Target, endoribonuclease L-PSP (the chain shown may be one domain of it): MEKLFIDRAPQPIAPFSHACRVGDLVFITGQMPTVPETNEMLLGTFTEQTHRVMQNLAIVLEEVGSSFEYVVQSRVFITNMGHFDEVNGVYASYFQKPLPTRTCIGVTGLAGGADVEVDMIAWIPPKESNA
Starting binder, an antibody Fv with its heavy (VH) and light (VL) chains: VH: EVQLQQSGPELVKPGASVKVSCKASGYSFSNLFIYWVKQNHGESLEWIAYIPFFVGLAFYNQKFQGKATVTLDKSSSTAFMHLNSLTSEDSAVYYCARRRKDSFFWGQGTLVTVSA VL: QAVVTQESALTTSPGETVTLTCRSSTGANMTDNYVNWVQEKPDHLFSGLIGVRTKRAPGVPARFSGSLTGDKAVLTITGAQTEDEAIYFCALWYNGNLVFGGGTKLTVL

Co-folded model of the target and the binder:
Amino acid sequence: MEKLFIDRAPQPIAPFSHACRVGDLVFITGQMPTVPETNEMLLGTFTEQTHRVMQNLAIVLEEVGSSFEYVVQSRVFITNMGHFDEVNGVYASYFQKPLPTRTCIGVTGLAGGADVEVDMIAWIPPKESNA
Amino acid sequence: EVQLQQSGPELVKPGASVKVSCKASGYSFSNLFIYWVKQNHGESLEWIAYIPFFVGLAFYNQKFQGKATVTLDKSSSTAFMHLNSLTSEDSAVYYCARRRKDSFFWGQGTLVTVSA
Amino acid sequence: QAVVTQESALTTSPGETVTLTCRSSTGANMTDNYVNWVQEKPDHLFSGLIGVRTKRAPGVPARFSGSLTGDKAVLTITGAQTEDEAIYFCALWYNGNLVFGGGTKLTVL
């Protein structure tokens, strides 16, 4: 089991690792719409926040040797379910079919005043070996 | 001040194409969204597309799918909008705008005139 | 498809309070959606006034304020000035689209 920190991702402001690898699976911490270089929260529209969140996940996925193609489950947390379709539209644009499993729930609040948070579990494909 | 500089006016014939540029001087890409907006002859506004520079992929109003193509060049901090197969209905002023915190900052506009 | 409706024209006098209204045809809850207010002055001079969740943009005079109720957004100009004569658009971010209202022409006489 390996706990991972990703320099390119937003730096933790709470007690967590960016990812934890267990065998061929990686568990990715919830990402908020945090700007990686400054750790400031991008508090725009739900669309803008979701783009920032998904790109933060893309950074972590890339660094651990995975991608959106290999995501097996995502969990989507939204402070207002009235924006569900808006968030879905952005979220879906990062995937090719078939889609990963997903849970999406409405919450009363998220850290730092964020409106969107997403975490993921992904498969890490085996690296090709020289034959 | 916010600095969005658009390319100059275009006079083109029907069936031609045009490429409008929007240079975003002095911005960090990690929070930069550029929006493209059309202002019609009746002064109405229509959203065309947006492009988050940190993604590099544009998102379109369905009405403009196939008409507009939005791209960016990170090295020059410039977004581009390409309009194809122009007709007189495409004659308009086209704006780029960005969001910064709580406001939109607008470029000066680019007049495109399609003349038979 | 969302349609955003605004008054086509309003007239006020210097020093008066005037309200501009923005409604969505989809029944979208304006409290739950992002509504922006934009001012167009002569020669296509666009300026953002009210941004995310009714917050006034930096440098915008305090006489401009935004509010949201369930089915409408309201722009209030408290103590209108002659330079406030302009066209005012609201823009609603709804279901992946930015939808503009038709604009309200404000005349200050």
């Amino acid at each position: 089991m390996e706990k991972l920190f990703i320099d390119r991702a937003p730096q933790p402001i709470a007690p967590f690792s960016h990812a934890c690898r267990v065998g061929d699976l990686v568990f990715i911490t919830g990402q908020m719409p945090t700007v990686p270089e400054t750790n400031e929260m991008l508090l725009g529209t739900f669309t803008e926040q979701t783009h920032r969140v998904m790109q933060n996940l893309a950074i972590v996925l890339e660094e651990v040797g995975s991608s959106f193609e290999y995501v097996v489950q995502s969990r989507v947390f939204i402070t207002n379910m009235g924006h569900f379709d808006e968030v879905n539209g952005v979220y879906a644009s990062y995937f090719q079919k078939p889609l990963p499993t997903r849970t999406c729930i409405g919450v009363t609040g998220l850290a730092g005043g964020a409106d969107v948070e997403v975490d993921m579990i992904a498969w890490i494909p085996p690296k090709e070996s020289n034959a | 001040e916010v600095q969005l500089q658009q390319s100059g006016p275009e006079l083109v014939k029907p069936g031609a194409s045009v490429k409008v540029s929007c240079k975003a001087s002095g911005y960090s890409f990690s929070n930069l969204f550029i929006y493209w907006v059309k202002q019609n002859h009746g002064e109405s506004l229509e959203w065309i597309a947006y492009i988050p520079f940190f993604v590099g992929l544009a998102f379109y109003n369905q009405k403009f799918q196939g008409k507009a193509t939005v791209t960016l060049d990170k090295s020059s901090s410039t977004a581009f909008m390409h309009l194809n197969s122009l007709t007189s209905e495409d004659s308009a002023v086209y704006y780029c705008a960005r969001r910064r915190k709580d406001s939109f900052f607008w470029g000066q506009g680019t007049l495109v005139t399609v003349s038979a | 498809q969302a349609v955003v409706t605004q008054e086509s024209a309003l007239t006020t006098s210097p020093g008066e309070t005037v309200t501009l209204t923005c409604r969505s045809s989809t029944g979208a809850n304006m409290t739950d959606n992002y509504v922006n207010w934009v001012q167009e002055k002569p020669d296509h001079l666009f300026s953002g006034l009210i941004g995310v969740r009714t917050k006034r943009a930096p440098g915008v005079p305090a006489r401009f304020s935004g509010s949201l109720t369930g089915d409408k957004a309201v722009l209030t100009i408290t103590g209108a000035q002659t330079e406030d004569e302009a066209i005012y658009f609201c823009a609603l971010w709804y279901n992946g689209n930015l939808v503009f209202g038709g604009g309200t022409k404000l005349t200050v006489l």

Residues are numbered sequentially along each chain shown, not by an antibody scheme. Every structure and every binding outcome described here is computed; none has been measured at the bench.

The site combines a target helix, running through T47, E48, H51, R52 and Q55, with the loop before it, from V35 to T45. A second helix contributes D85, E86, V90, S93 and Y94, and N80, H83, G113 and D115 sit at the edges. It offers a histidine-centred surface for aromatic side chains, surrounded by several acids: E37, E40, E48, E86 and D115.

In the starting model, heavy F33, Y50, P52, F54 and F59 gather around target H51. Heavy R99 forms a salt bridge with target E48, and light R53 forms one with target D115. Light W93 lies against target T45 and T47, while light D32 hydrogen-bonds near target N80 and H83.

Following heavy N31D + heavy L57K + light Y34V, the target is predicted to be bound better than by the starting design, and this variant becomes the current lead. Heavy 31, in CDR-H1, goes from grazing target V35 and L42 to resting firmly on L42. Heavy 57, in CDR-H2, goes from no steady contact to a light touch on target S93. Light 34, in CDR-L1, gives up its packing on target T45 and F46 and only brushes T45. Elsewhere, heavy R100 gains a salt bridge with target E40, while heavy R99 no longer packs on E48. The new charge pair may help, but the three substitutions cannot be separated.

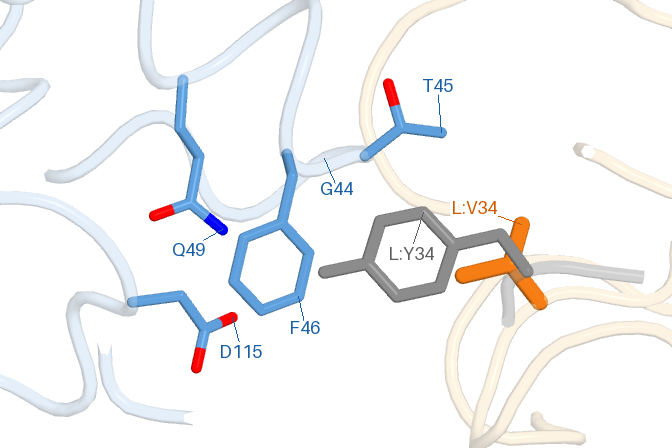
Light Y34V, with the old side chain in gray, the new one in orange and target residues, including T45 and F46, in blue. Dashes in these pictures mark polar contacts in a single prediction; the description keeps to bonds found in a majority of the models.

Looked at heavy F54Y + heavy K101A + light D32F. Predicted call: reduces binding, by a wide margin, so the current lead stays. In the lead, heavy F54 in CDR-H2 packs on target H51, R52 and Q55, heavy K101 in CDR-H3 grazes M41 and L43, and light D32 in CDR-L1 hydrogen-bonds to N80. The variant's model is too uncertain to show what replaces these contacts. Alanine removes a positive charge and phenylalanine a polar group, which plausibly hurts, but no single substitution can be blamed.

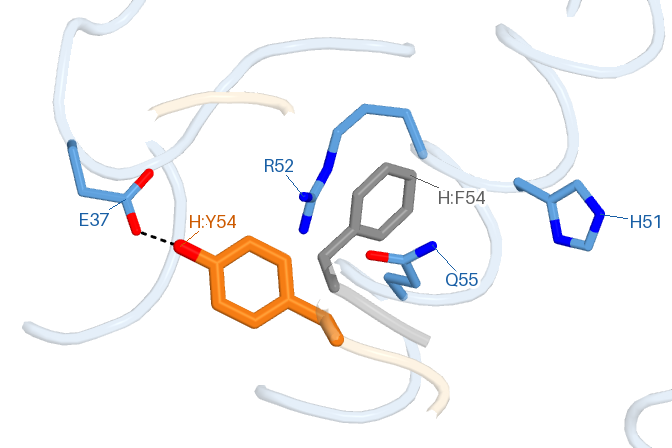
Heavy F54Y beside target H51, R52 and Q55.

Logged variant heavy D31E + heavy R99Y + light D32G: binder likely much looser than the current lead, which is kept. Before the change, heavy D31 packs on target L42, heavy R99 in CDR-H3 holds a salt bridge with E48, and light D32 hydrogen-bonds to N80. No reliable placement is available for the new residues. Tyrosine cannot supply the positive charge that pairs with E48, a likely contributor, though the other two changes remain entangled with it.

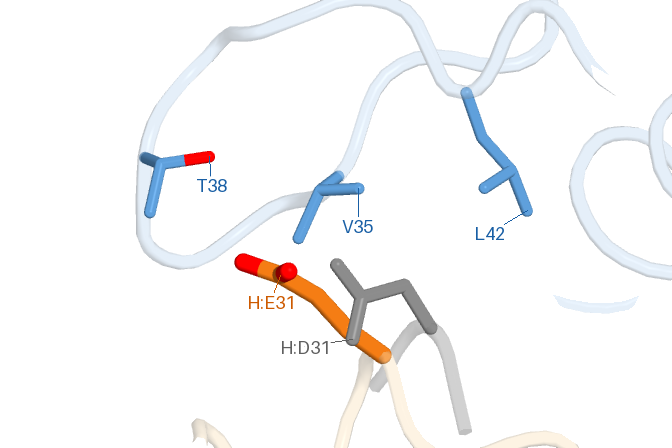
Heavy D31E near target V35, T38 and L42.

Introduced into this binder, heavy F33T + light R53K is predicted to be a large setback for binding, and the lead is unchanged. Heavy F33, in CDR-H1, packs on target L42, E48 and H51; light R53, in CDR-L2, forms a salt bridge with D115. The new contacts cannot be read with confidence. Threonine is smaller and lacks the aromatic ring, which may cost packing. Lysine keeps the positive charge at light 53, so charge alone does not account for the result.

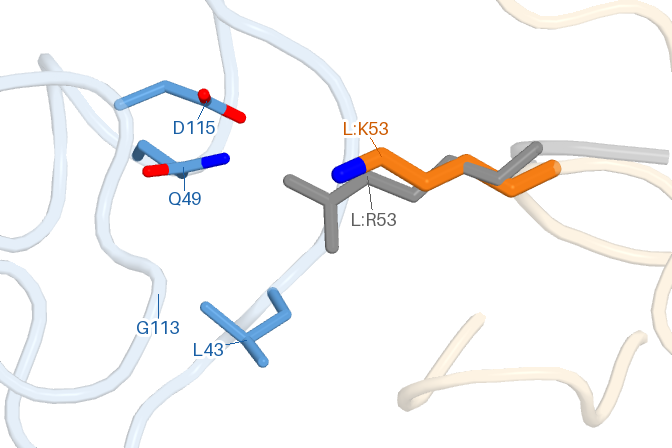
Light R53K near target G113 and D115.

Following heavy L32F + light A28V, the target is predicted to be bound better than by the current lead, and this variant takes over as the lead. Neither position, one in CDR-H1 and the other in CDR-L1, has a steady target contact before or after. The visible differences lie elsewhere: heavy K101 now packs on target L42, and heavy D31 sits close to E40, a pairing of like charges that should not help by itself. The contacts do not explain the gain directly; an indirect effect on the loops is possible.

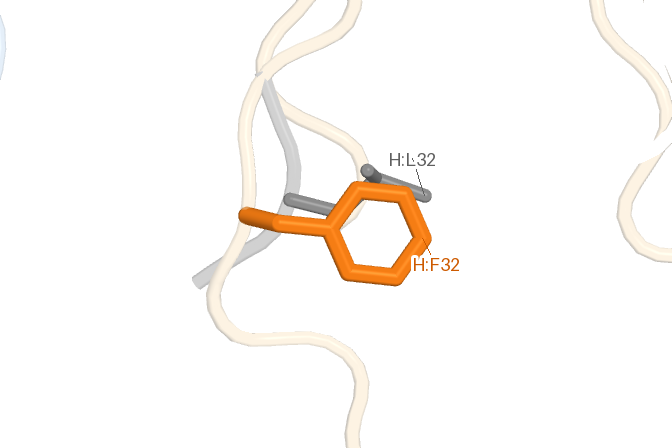
Heavy L32F, with no target residue close enough to be drawn.

Looked at heavy V55F + light D32G. Predicted call: reduces binding, so the lead stands. Heavy V55, in CDR-H2, only grazes target Q55 and Y94, whereas phenylalanine packs on H51, Q55 and Y94. Light D32 makes a backbone hydrogen bond to H83; glycine keeps that and adds one to N80. On paper the variant gains contacts, so they do not explain the loss. Glycine does remove a charged side chain and may loosen the loop.

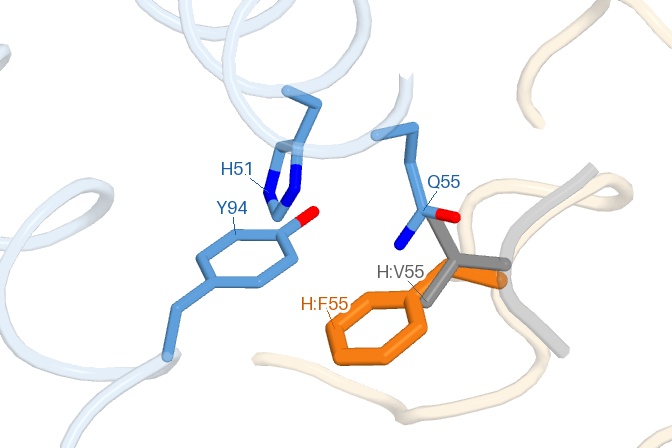
Heavy V55F with target H51, Q55 and Y94.

Logged variant heavy S28T + heavy K101S: binder likely looser than the current lead, which is retained. Heavy 28, in CDR-H1, has no steady target contact with either residue. Heavy K101 packs on target E40, L42 and L43 and forms a salt bridge with E40; serine merely grazes that stretch. Heavy K57 picks up a hydrogen bond to the backbone of S93. Losing the positive charge opposite E40 is the likeliest reason, though heavy S28T is not ruled out.

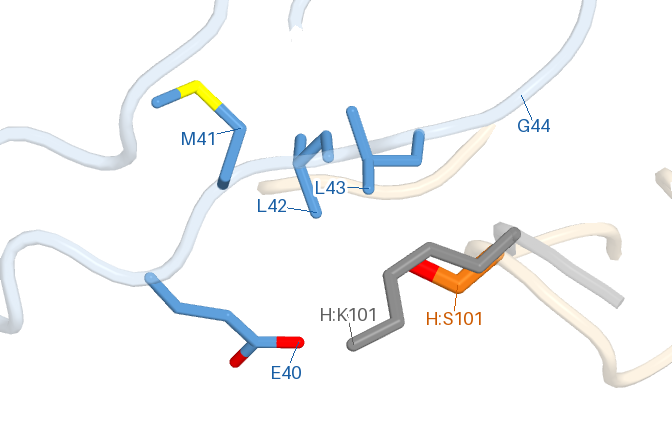
Heavy K101S beside target E40, L42 and L43.

Introduced into this binder, heavy R99V + heavy F104L is predicted to be a large setback for binding, leaving the lead in place. Both positions are in CDR-H3. Heavy R99 forms the salt bridge with target E48, while heavy F104 has no steady target contact. The resulting interface is not modelled confidently. Valine is uncharged and cannot pair with E48, which fits the result, but replacing the aromatic at 104 could also matter.

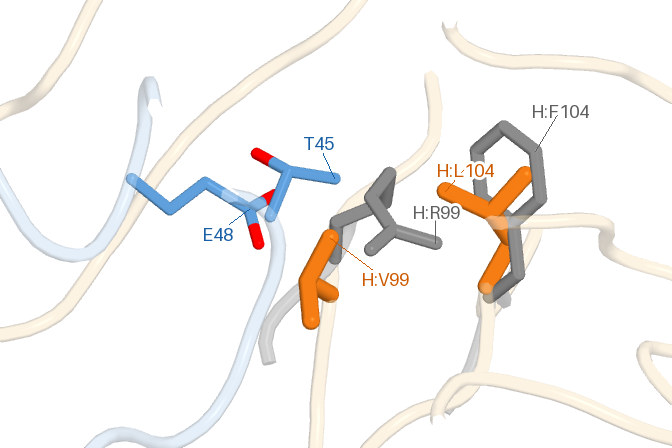
Heavy R99V and heavy F104L near target T45 and E48.

Following heavy P52V + heavy V55F, the target is predicted to be bound far worse than by the current lead, which carries on. Both changes are in CDR-H2. Valine at 52 still packs on target H51, as proline does, and phenylalanine at 55 packs on Y94 where valine only grazes it and Q55. The losses appear at neighbours: heavy F54 gives up H51 and R52, and heavy D31 gives up L42. The loop may have shifted, with added bulk at 55 or the loss of proline as possible causes.

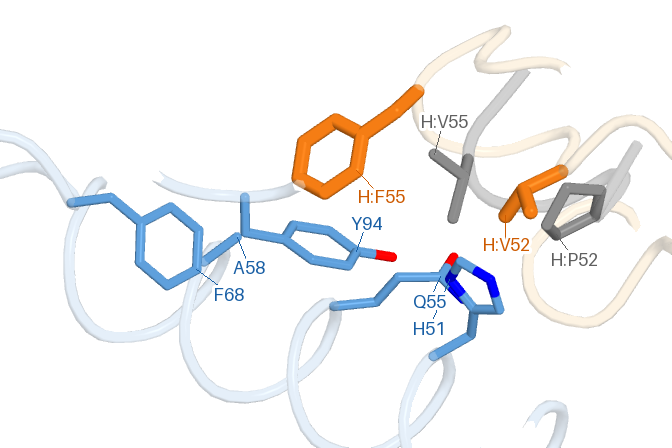
Heavy P52V and heavy V55F around target H51, Q55 and Y94.

Looked at heavy D31E + heavy R100N + light N95L. Predicted call: reduces binding by a wide margin; the lead does not change. Heavy D31 packs on target V35 and L42 and lies close to E40; glutamate keeps only V35. Heavy R100, in CDR-H3, loses its salt bridge with E40, and asparagine finds no steady contact. Light 95, in CDR-L3, grazes D85 either way. Light W93 gains packing on T47, but heavy K101 leaves L42. The lost charge pair is a plausible part of the cost.

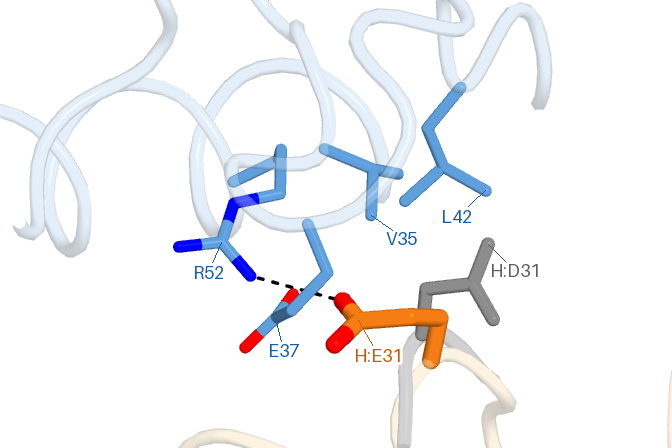
Heavy D31E with target V35, E37, L42 and R52.

Logged variant heavy D31E + heavy R99K + light G96L: binder likely much looser than the current lead, which remains. Heavy D31 rests on target V35 and L42, heavy R99 pairs with E48, and light G96, in CDR-L3, lightly touches T47 and E86. The new arrangement cannot be read reliably. Lysine preserves the charge at 99, so a missing charge there is not the explanation; leucine's extra bulk at 96 is one possibility among three.

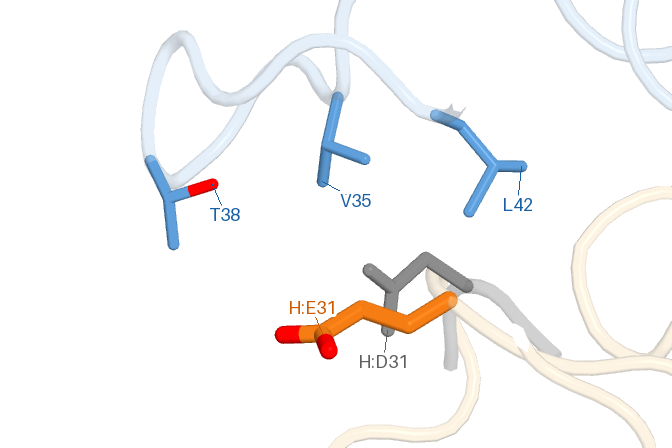
Heavy D31E beside target V35, T38 and L42.

Introduced into this binder, heavy F59N + heavy R99K is predicted to be a large setback for binding, and the lead holds. Heavy F59, in CDR-H2, packs on target H51 and S93; asparagine only skims H51. Lysine at heavy 99 keeps the salt bridge with E48. Light W93 gains packing on T47, while heavy D31 loses L42. Swapping an aromatic for a small polar side chain at 59 is the more visible loss, though arginine may also do something at 99 that lysine does not.

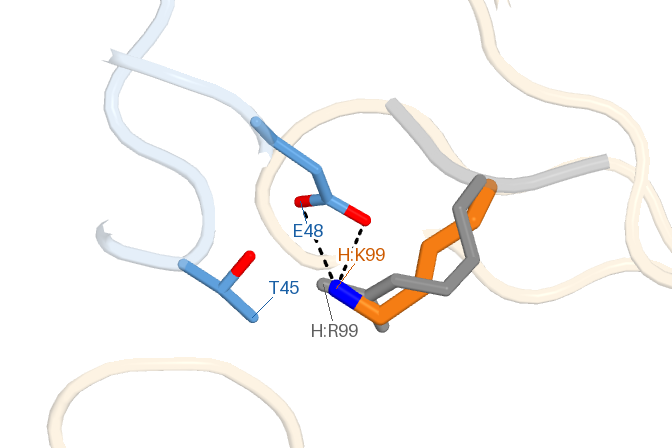
Heavy R99K near target T45 and E48.

Following heavy K101S + light G96T, the target is predicted to be bound worse than by the current lead, which is kept. Heavy K101 gives up its packing on target E40, L42 and L43 and its salt bridge with E40; serine offers one hydrogen bond to the backbone of L43. Light 96 goes from grazing T47 and E86 to grazing E86 alone, and heavy D31 loses L42. As with the earlier serine at 101, the missing positive charge is a reasonable suspect.

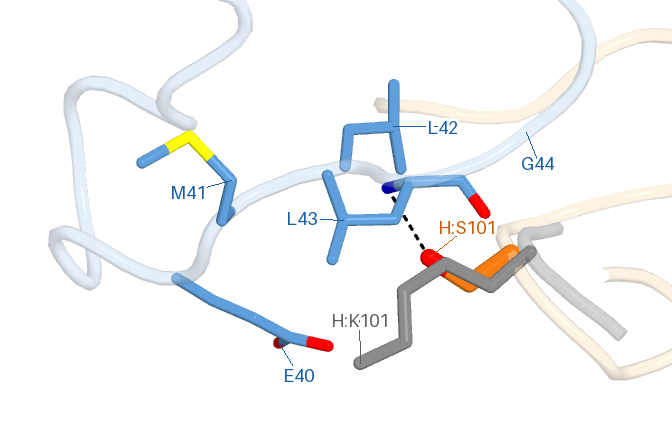
Heavy K101S with target E40, M41, L42 and L43.

Looked at heavy F54L + heavy F59Y + light R53Y. Predicted call: reduces binding by a wide margin, so the lead stays. Heavy F54 packs on target H51, R52 and Q55; leucine reaches Q55 and I59 instead. Tyrosine at heavy 59 keeps H51 and S93 and adds a hydrogen bond to S93. Light R53 loses both its salt bridge with D115 and its hydrogen bond to the backbone of G113, and tyrosine finds no steady contact. New contacts from heavy S28, Y35 and R99 sit alongside losses from heavy D31 and K101. Lost charge at light 53 and lost aromaticity at heavy 54 both fit the drop.

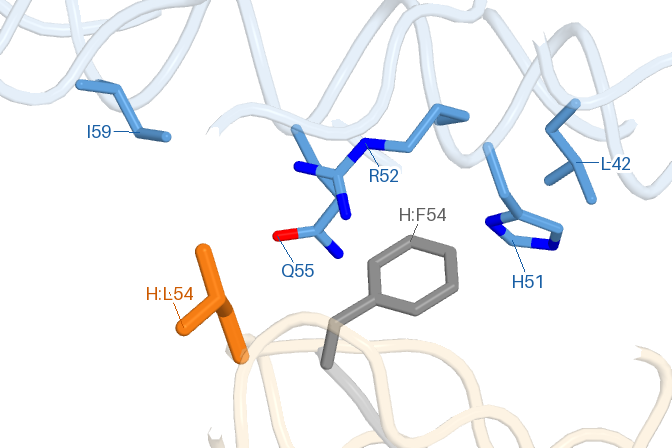
Heavy F54L around target H51, R52, Q55 and I59.

Logged variant heavy P52I + heavy F54W + heavy R99G: binder likely much looser than the current lead, which is unchanged. Heavy P52 packs on target H51, heavy F54 on H51, R52 and Q55, and heavy R99 pairs with E48. No trustworthy contacts emerge for the replacements. Glycine has no side chain to meet E48, a likely cost. Tryptophan is aromatic but larger than phenylalanine, and its own effect cannot be isolated.

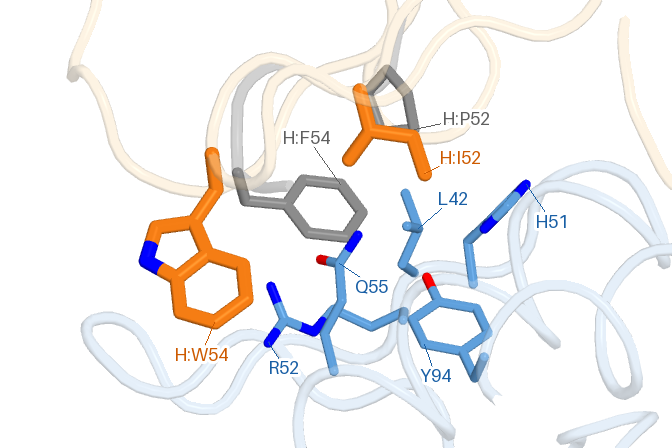
Heavy P52I and heavy F54W near target H51, R52 and Q55.

Introduced into this binder, heavy F29S + heavy R99L + light G96R is predicted to be a large setback for binding, and the lead is not replaced. Heavy F29, in CDR-H1, packs on target T38, heavy R99 pairs with E48, and light G96 grazes T47 and E86. The new contacts are not resolved with confidence. Leucine cannot replace the charge at 99, and serine gives up an aromatic surface at 29. Arginine near E86 looks reasonable on charge, yet it does not rescue the variant.

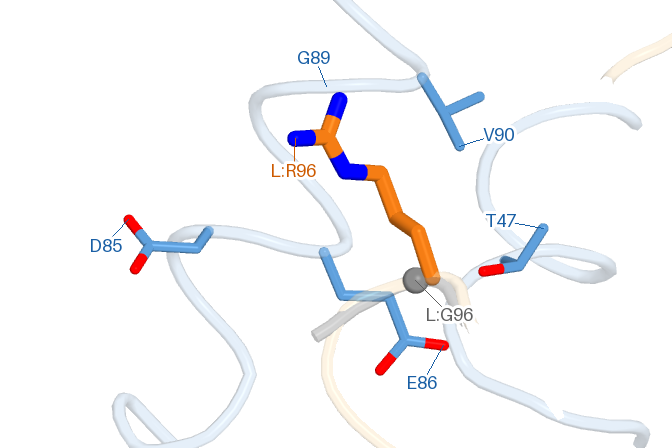
Light G96R near target T47, D85 and E86.

The best design overall is therefore the lead carrying heavy N31D, L32F and L57K with light A28V and Y34V. It is predicted to bind far better than the starting design, with moderate confidence in its modelled interface.

Final design, heavy and light chains: VH: EVQLQQSGPELVKPGASVKVSCKASGYSFSDFFIYWVKQNHGESLEWIAYIPFFVGKAFYNQKFQGKATVTLDKSSSTAFMHLNSLTSEDSAVYYCARRRKDSFFWGQGTLVTVSA VL: QAVVTQESALTTSPGETVTLTCRSSTGVNMTDNVVNWVQEKPDHLFSGLIGVRTKRAPGVPARFSGSLTGDKAVLTITGAQTEDEAIYFCALWYNGNLVFGGGTKLTVL

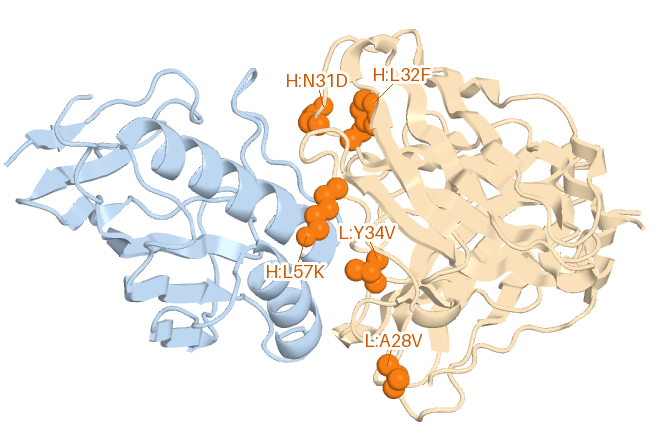
The whole final complex, with the target in pale blue, the binder in pale orange and the side chains that differ from the start as orange spheres.

The predictions favor a binder that surrounds target H51 with aromatic side chains and meets the nearby acids with positive charge. Heavy F33, F54 and F59 carry much of that packing. Tyrosine, leucine and tryptophan at 54, threonine at 33, and asparagine or tyrosine at 59 all appear in losing variants, always with other changes, so keeping phenylalanine is the cautious choice. Heavy Y50 also packs on H51 but is never varied.

Arginine at heavy 99, facing E48, has the most consistent record: tyrosine, valine, glycine, leucine and lysine all come with large predicted losses. Lysine can keep the salt bridge, so charge may be necessary without being sufficient. Light R53, facing D115, follows a similar pattern with lysine and tyrosine. Around E40, the predictions favor positive side chains at heavy 100 and 101.

Some positions call for restraint. Proline at heavy 52, valine at heavy 55, aspartate at heavy 31 and light 32, and glycine at light 96 are best left alone, since every replacement tried in the designs that have them coincides with a predicted loss, though never in isolation. Extra contacts are no guarantee either, as heavy V55F shows. The changes at heavy 32 and light 28 touch nothing on the target yet accompany a predicted gain, so residues behind the contact surface deserve attention too. Testing the substitutions singly would show which of these lessons stand on their own.